A phenylalanine sits amid the strands of this target, an integrase sequence from Pasteurellaceae, on a face where aromatic side chains mingle with charged ones. The binder is a helical miniprotein of 86 residues. Every structure and binding outcome here comes from a prediction model, and none from an assay.

Target: MLKESDLIEDHDYVSKNAKIYKTHLISWRRIFKVNHTQGYITYCEMKWLKNGFKATLKTISIKSFLRWAVADVTPKEAK

Starting binder: GININDSVEELKEKIAKLIKEGDKEGIKEIMKLAVSKIKSAEEAEKFISALLNKAFEVNGKEFVVFIQRLFNSVVKENPELFKLLQ

In silico complex, binder last:
Amino acid sequence: MLKESDLIEDHDYVSKNAKIYKTHLISWRRIFKVNHTQGYITYCEMKWLKNGFKATLKTISIKSFLRWAVADVTPKEAK
Amino acid sequence: GININDSVEELKEKIAKLIKEGDKEGIKEIMKLAVSKIKSAEEAEKFISALLNKAFEVNGKEFVVFIQRLFNSVVKENPELFKLLQ
Repeated sequence: MLKESDLIEDHDYVSKNAKIYKTHLISWRRIFKVNHTQGYITYCEMKWLKNGFKATLKTISIKSFLRWAVADVTPKEAK
Repeated sequence: GININDSVEELKEKIAKLIKEGDKEGIKEIMKLAVSKIKSAEEAEKFISALLNKAFEVNGKEFVVFIQRLFNSVVKENPELFKLLQ
């Protein structure tokens, strides 16, 4: 279960219902900014749709984000 | 200058610099080359995610929309990659 301290800017997150098409994610949320003081988070919801890629900015409460998110799926990179 | 031998990562870094400068025409040219070198869905996800984050940092919502629409347009003109991402 993710905690507020697990929410990292520039990281990618998925819900329990994450859809994988072939071998890749077709939707995820990337955190752009976390406001721990006011309890809000701004993220970009990213989706591969039938007719193209869609990216939507949203700001919601950290609590709402944590109810949705089950895993940090940020790819690990070589140095 | 665009080096045709630049890697996707090098081209991403060049686009990031142009985002900082607000050079939309420069971004369009390099985006076409960078997308032509992307060969997997994972690579595409990393590429667009990093660029949208950079656009947000510099110019907020407006530049995020610009980058997303440009990427989408360029990907649609690449039939092999477009099929892979659906």

Each design alters the parent sequence, meaning the best so far, and is compared with it. Swaps are always in the binder, and three-letter names denote target residues unless marked otherwise.

The first design swaps serine 49 to methionine in helix 3, where serine hydrogen-bonds to Trp28 and lies against Arg30 and Met46. Predicted verdict: an impaired binder. The model cannot place it reliably, perhaps because a small polar residue fits here better.

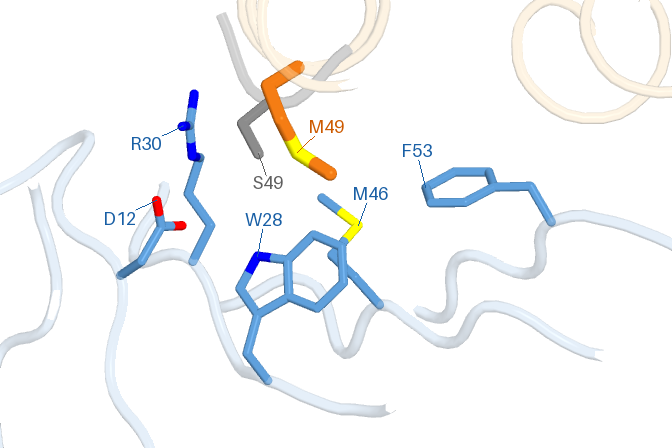
Serine 49 (gray) to methionine (orange), with target Trp28, Arg30 and Met46 in blue. These views use one predicted model apiece and draw its polar contacts as dashes; the text counts only contacts that most of the models share.

Next is phenylalanine 82 to lysine in helix 5, where the ring grazes Lys50, Asn51 and Gly52. The swap is expected to lower binding sharply. No dependable complex emerges, which such light contacts do not explain.

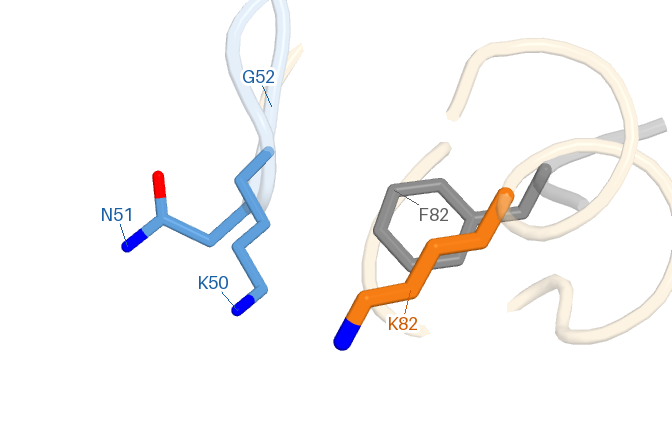
Phenylalanine 82 to lysine, beside Lys50, Asn51 and Gly52.

Four swaps come together: glutamate 45 to glutamine (against Trp28), leucine 52 to aspartate (against Met46 and Phe53), phenylalanine 56 to methionine (against Phe32, Thr42 and Leu57) and glutamine 86 to serine (grazing Tyr21 and Lys50). Predicted affinity falls steeply, and placement is uncertain. Burying aspartate among nonpolar residues is one plausible cause.

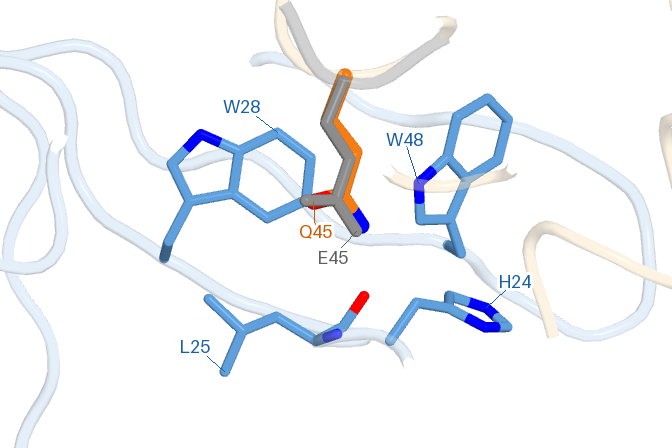
Glutamate 45 to glutamine near Trp28, overlaid on the parent's pose.

Glutamate 45 to phenylalanine, at Trp28, is paired with glutamine 68 to glutamate in helix 4, where the amide touches Ala55 and bonds to the Phe53 backbone. Modelled verdict: a greatly improved binder, and the new parent. The ring reaches Asp12, Leu25, Trp28 and Pro75, while the new glutamate bonds to the Ala55 backbone. Fuller packing may help, though neither swap is tested alone.

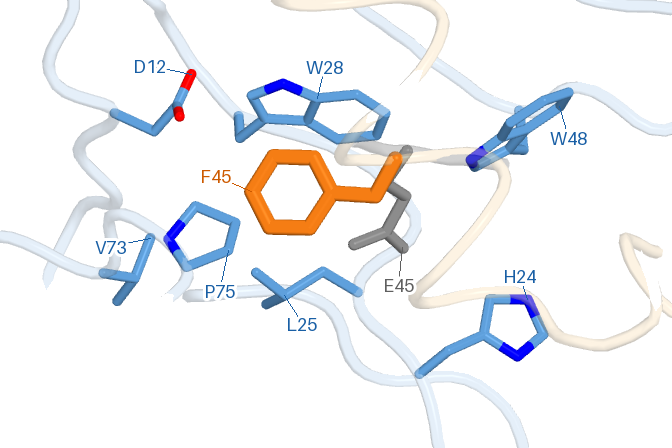
Glutamate 45 to phenylalanine, among Asp12, Leu25, Trp28 and Pro75.

Glutamate 9 to lysine changes a helix 1 residue lying near the like-charged Glu77. It is predicted to raise binding, and is carried forward. Lysine makes no lasting contact, so relief of repulsion is the likely benefit. Binder Ser49 also gains hydrogen bonds to Asp12 and Arg30.

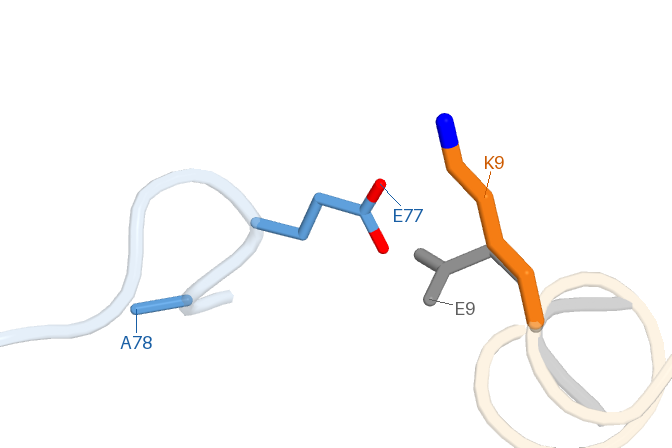
Glutamate 9 to lysine, near Glu77 and Ala78.

Helix 3 takes phenylalanine 45 to arginine (at the Trp28 patch), lysine 46 to valine (against Pro75), asparagine 53 to serine (bonded to Asp10) and phenylalanine 56 to tyrosine (against Phe32, Thr42 and Leu57). Computed affinity increases, and all four join the parent. Arginine forms a salt bridge with Asp12 and bonds to the Val73 backbone while still covering Trp28 and Pro75. The others keep their main partners, and binder Ser49 loses its two new bonds. The salt bridge may contribute, but credit belongs to the group.

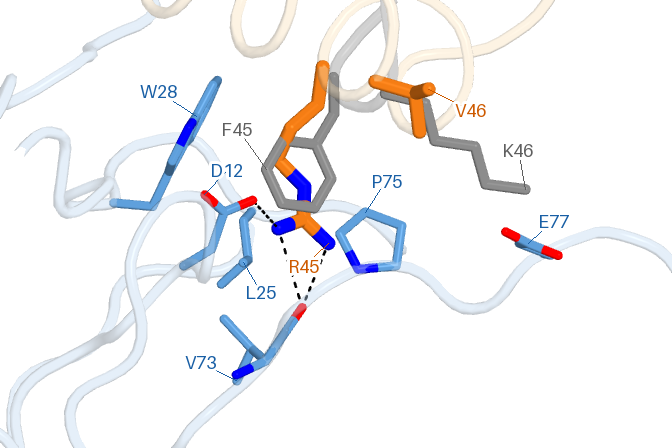
Phenylalanine 45 to arginine and lysine 46 to valine, near Asp12, Trp28 and Pro75.

The next design combines alanine 41 to valine (against His24), arginine 45 to glutamate (bridging to Asp12), lysine 76 to glycine (bonded to the Asn51 backbone) and leucine 85 to lysine (against Trp48). Predicted verdict: a severely impaired binder. Positions 41 and 85 keep their partners, glycine loses contact, and glutamate retains only Trp28. An acid near Asp12 probably adds to the cost.

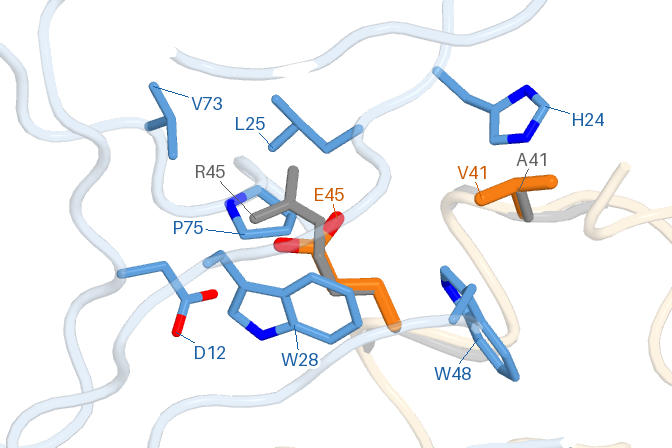
Arginine 45 to glutamate and alanine 41 to valine, near Asp12, His24 and Trp28.

Serine 49 to arginine replaces the hydroxyl bonded to Trp28. It is expected to lower binding greatly. Arginine gains a salt bridge to Asp12 but gives up the Trp28 bond and approaches the positive Arg30. Together with methionine, it suggests limited room for long side chains.

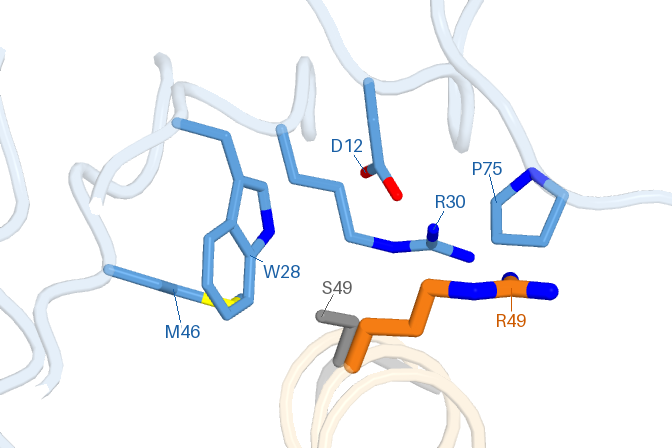
Serine 49 to arginine, among Asp12, Trp28, Arg30 and Met46.

Alanine 44 to proline (against Trp48) accompanies lysine 61 to arginine (against Leu57), glutamate 68 to glutamine (bonded to the Ala55 backbone) and asparagine 72 to phenylalanine (bonded to the Phe53 backbone). Modelled affinity drops heavily, with no trustworthy docking. Proline may distort helix 3, and phenylalanine cannot make asparagine's hydrogen bond.

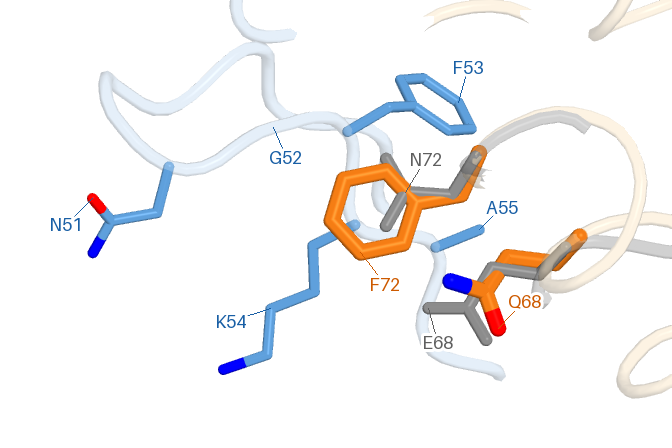
Glutamate 68 to glutamine and asparagine 72 to phenylalanine, along Gly52, Phe53 and Ala55.

Isoleucine 48 to lysine and leucine 52 to glutamate, both against Phe53, come with lysine 76 to serine (bonded to Asn51) and leucine 84 to phenylalanine (grazing His24). Computed verdict: a much poorer binder. Its position is unresolved, plausibly because two charges replace the nonpolar cover of Phe53.

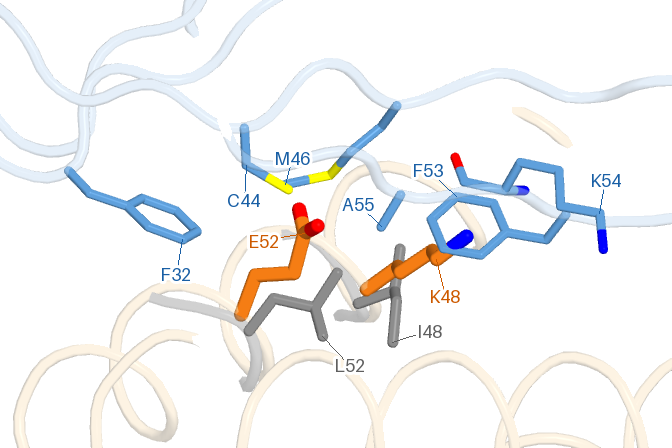
Leucine 52 to glutamate and isoleucine 48 to lysine near Met46 and Phe53, overlaid on the parent's pose.

Arginine 45 to tryptophan, at the Asp12 salt bridge, is paired with leucine 85 to methionine, against Trp48. The pair is predicted to leave binding about intact, so the parent stays. Tryptophan hydrogen-bonds to Asp12 and covers Leu25, Trp28, Val73 and Pro75, while methionine keeps Trp48. A large hydrogen-bond donor apparently can stand in for arginine.

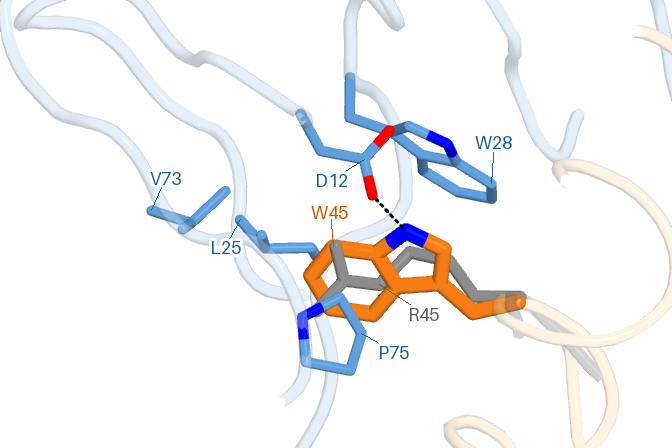
Arginine 45 to tryptophan, among Asp12, Leu25, Trp28, Val73 and Pro75.

Another design joins isoleucine 48 to lysine (against Phe53), serine 49 to glutamate (bonded to Trp28), and lysine 76 to glutamate and phenylalanine 82 to leucine (both at Asn51). Predicted affinity decreases sharply, and no arrangement is convincing. The two charges in mid-interface are the likeliest causes.

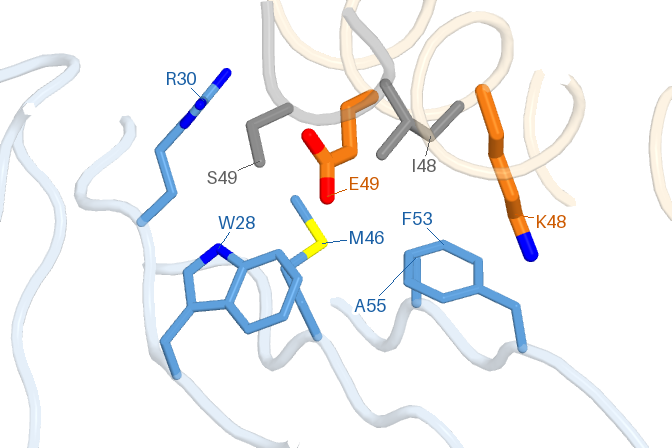
Serine 49 to glutamate and isoleucine 48 to lysine, near Trp28, Arg30 and Phe53.

Then come serine 49 to lysine (bonded to Trp28), leucine 52 to valine (against Met46 and Phe53), serine 53 to aspartate (bonded to Asp10) and leucine 84 to lysine (grazing His24). Modelled verdict: a badly impaired binder, without a reliable placement. Lysine could crowd Arg30, valine could leave a gap, and aspartate could repel Asp10.

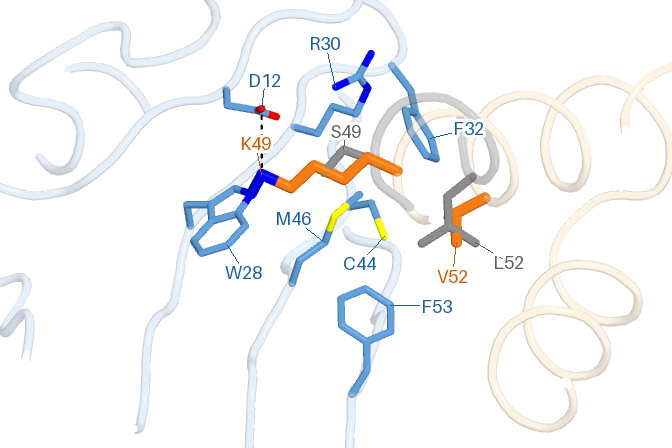
Serine 49 to lysine and leucine 52 to valine, near Arg30, Met46 and Phe53.

Alanine 44 to glycine and leucine 85 to phenylalanine, both against Trp48, accompany lysine 76 to leucine and phenylalanine 82 to lysine, both at Asn51. Binding is expected to hold roughly level, and the parent stands. Positions 76 and 82 disengage and glycine only brushes Trp48, but the new ring spans Trp48, Leu49, Lys50 and Gly52. That ring, or the improved parent, may explain why lysine 82 is now tolerated.

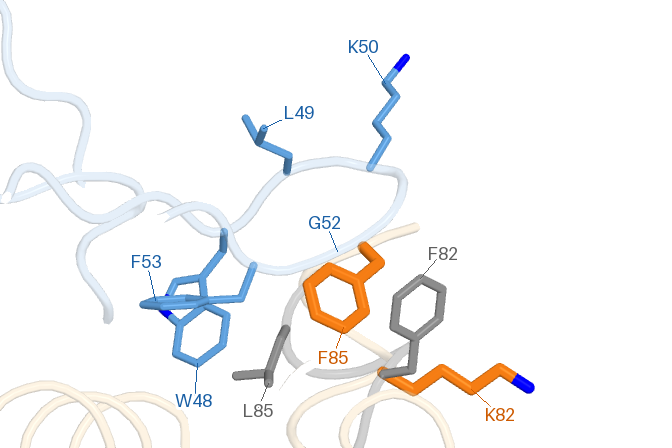
Leucine 85 to phenylalanine and phenylalanine 82 to lysine near Trp48 and Lys50, with the old binder overlaid on the new pose.

Glutamate 13 to alanine, with no stable target partner, comes with lysine 76 to serine, at the Asn51 backbone. Computed affinity is essentially unchanged, and neither is kept. Neither new residue holds a contact, suggesting that the Asn51 bond is dispensable.

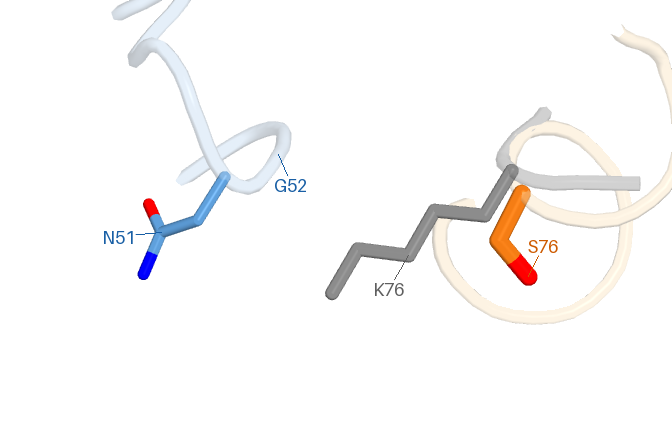
Lysine 76 to serine, beside Asn51 and Gly52.

Phenylalanine 82 to tyrosine adds a hydroxyl to the ring resting on Asn51. Predicted verdict: a roughly equivalent binder, not adopted. Tyrosine trades that contact for a bond to the Lys50 backbone, apparently an even exchange.

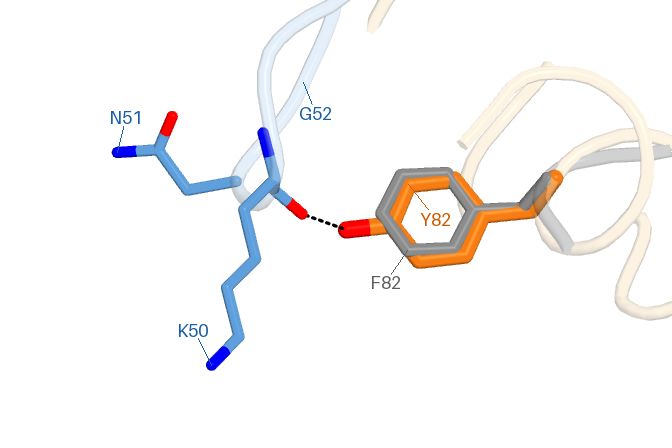
Phenylalanine 82 to tyrosine, beside Lys50 and Asn51.

Glutamate 42 to alanine (against Pro75) joins arginine 45 to isoleucine (bridging to Asp12), phenylalanine 71 to tyrosine (against Trp48 and Phe53) and phenylalanine 82 to arginine (against Asn51). The set is predicted to lower binding steeply. Tyrosine keeps its partners, positions 42 and 82 lose theirs, and isoleucine touches His24, Trp28 and Trp48. Losing its reach to Asp12 and Pro75 may be part of the cost.

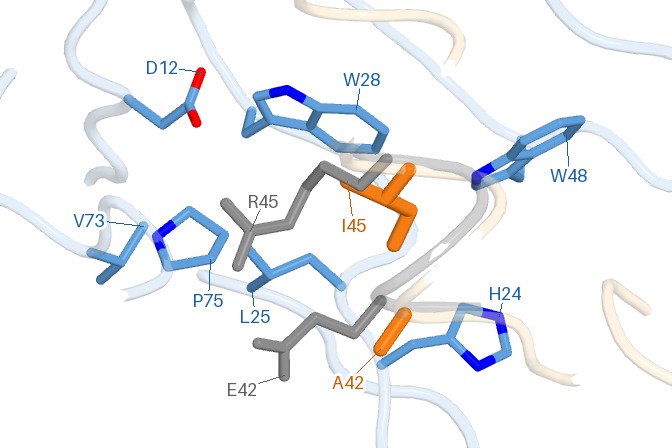
Arginine 45 to isoleucine and glutamate 42 to alanine, near Asp12, Trp28 and Pro75.

Glutamate 68 to lysine reverses a charge lying over Phe53 and bonded to the Ala55 backbone. Modelled affinity hardly moves, so the parent remains. Lysine loses the bond but still touches both residues, implying that packing matters more here than charge.

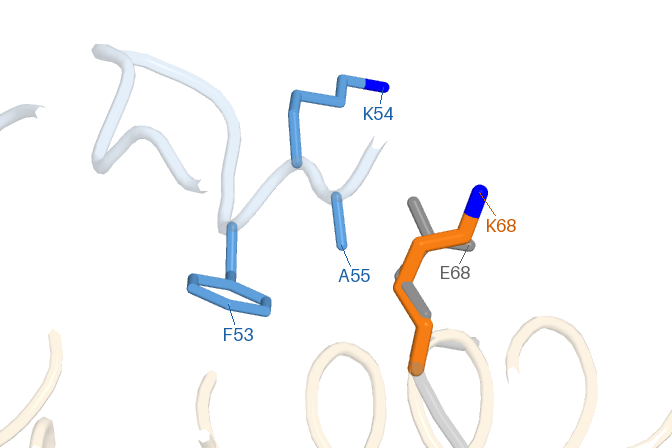
Glutamate 68 to lysine, over Phe53, Lys54 and Ala55.

Lysine 76 to glutamate reverses the charge at the Asn51 backbone. Computed verdict: a comparable binder, again not adopted. Glutamate finds no steady partner, further evidence that this edge position contributes little.

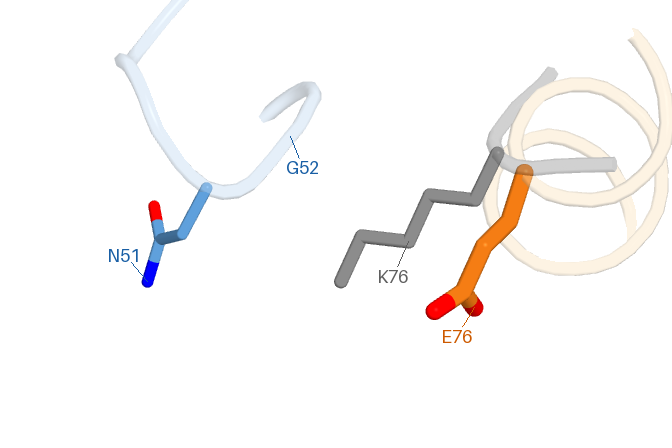
Lysine 76 to glutamate, beside Asn51 and Gly52.

The best design overall carries binder Lys9, Arg45, Val46, Ser53, Tyr56 and Glu68. Its interface is modelled with confidence, and its predicted binding far exceeds that of the start.

Final binder: GININDSVKELKEKIAKLIKEGDKEGIKEIMKLAVSKIKSAEEARVFISALLSKAYEVNGKEFVVFIERLFNSVVKENPELFKLLQ

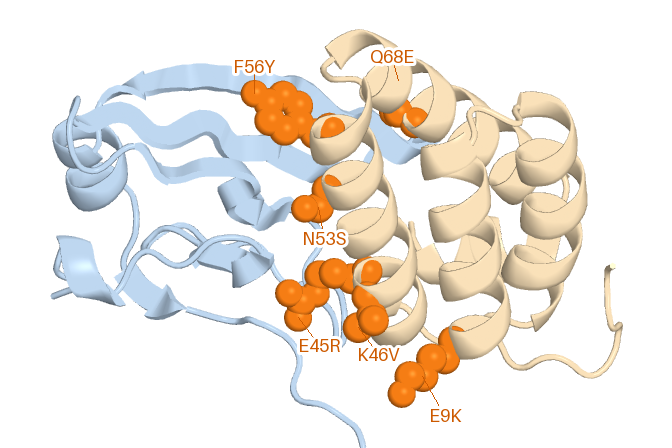
The final complex, with the target pale blue, the binder pale orange and changed side chains as orange spheres.

The predictions favor a nonpolar center, with binder Ile48, Leu52 and Phe71 covering Phe53 and its neighbors, and an aromatic at binder position 56 over Phe32 and Leu57. Binder Ser53 and Asn72 supply hydrogen bonds to Asp10 and the Phe53 backbone. These assignments rest on contacts and grouped swaps. Position 45 does best with a large side chain reaching Asp12, Trp28 and Pro75, such as arginine or tryptophan. Position 49 favors its small serine, and position 9 prefers lysine to an acid near Glu77. Position 68 accepts either charge, 76 is permissive, and 82 is safest aromatic. The models argue against long side chains at 49 and, less directly, against charges at 48 and 52, acids facing Asp10 or Asp12, and proline within helix 3.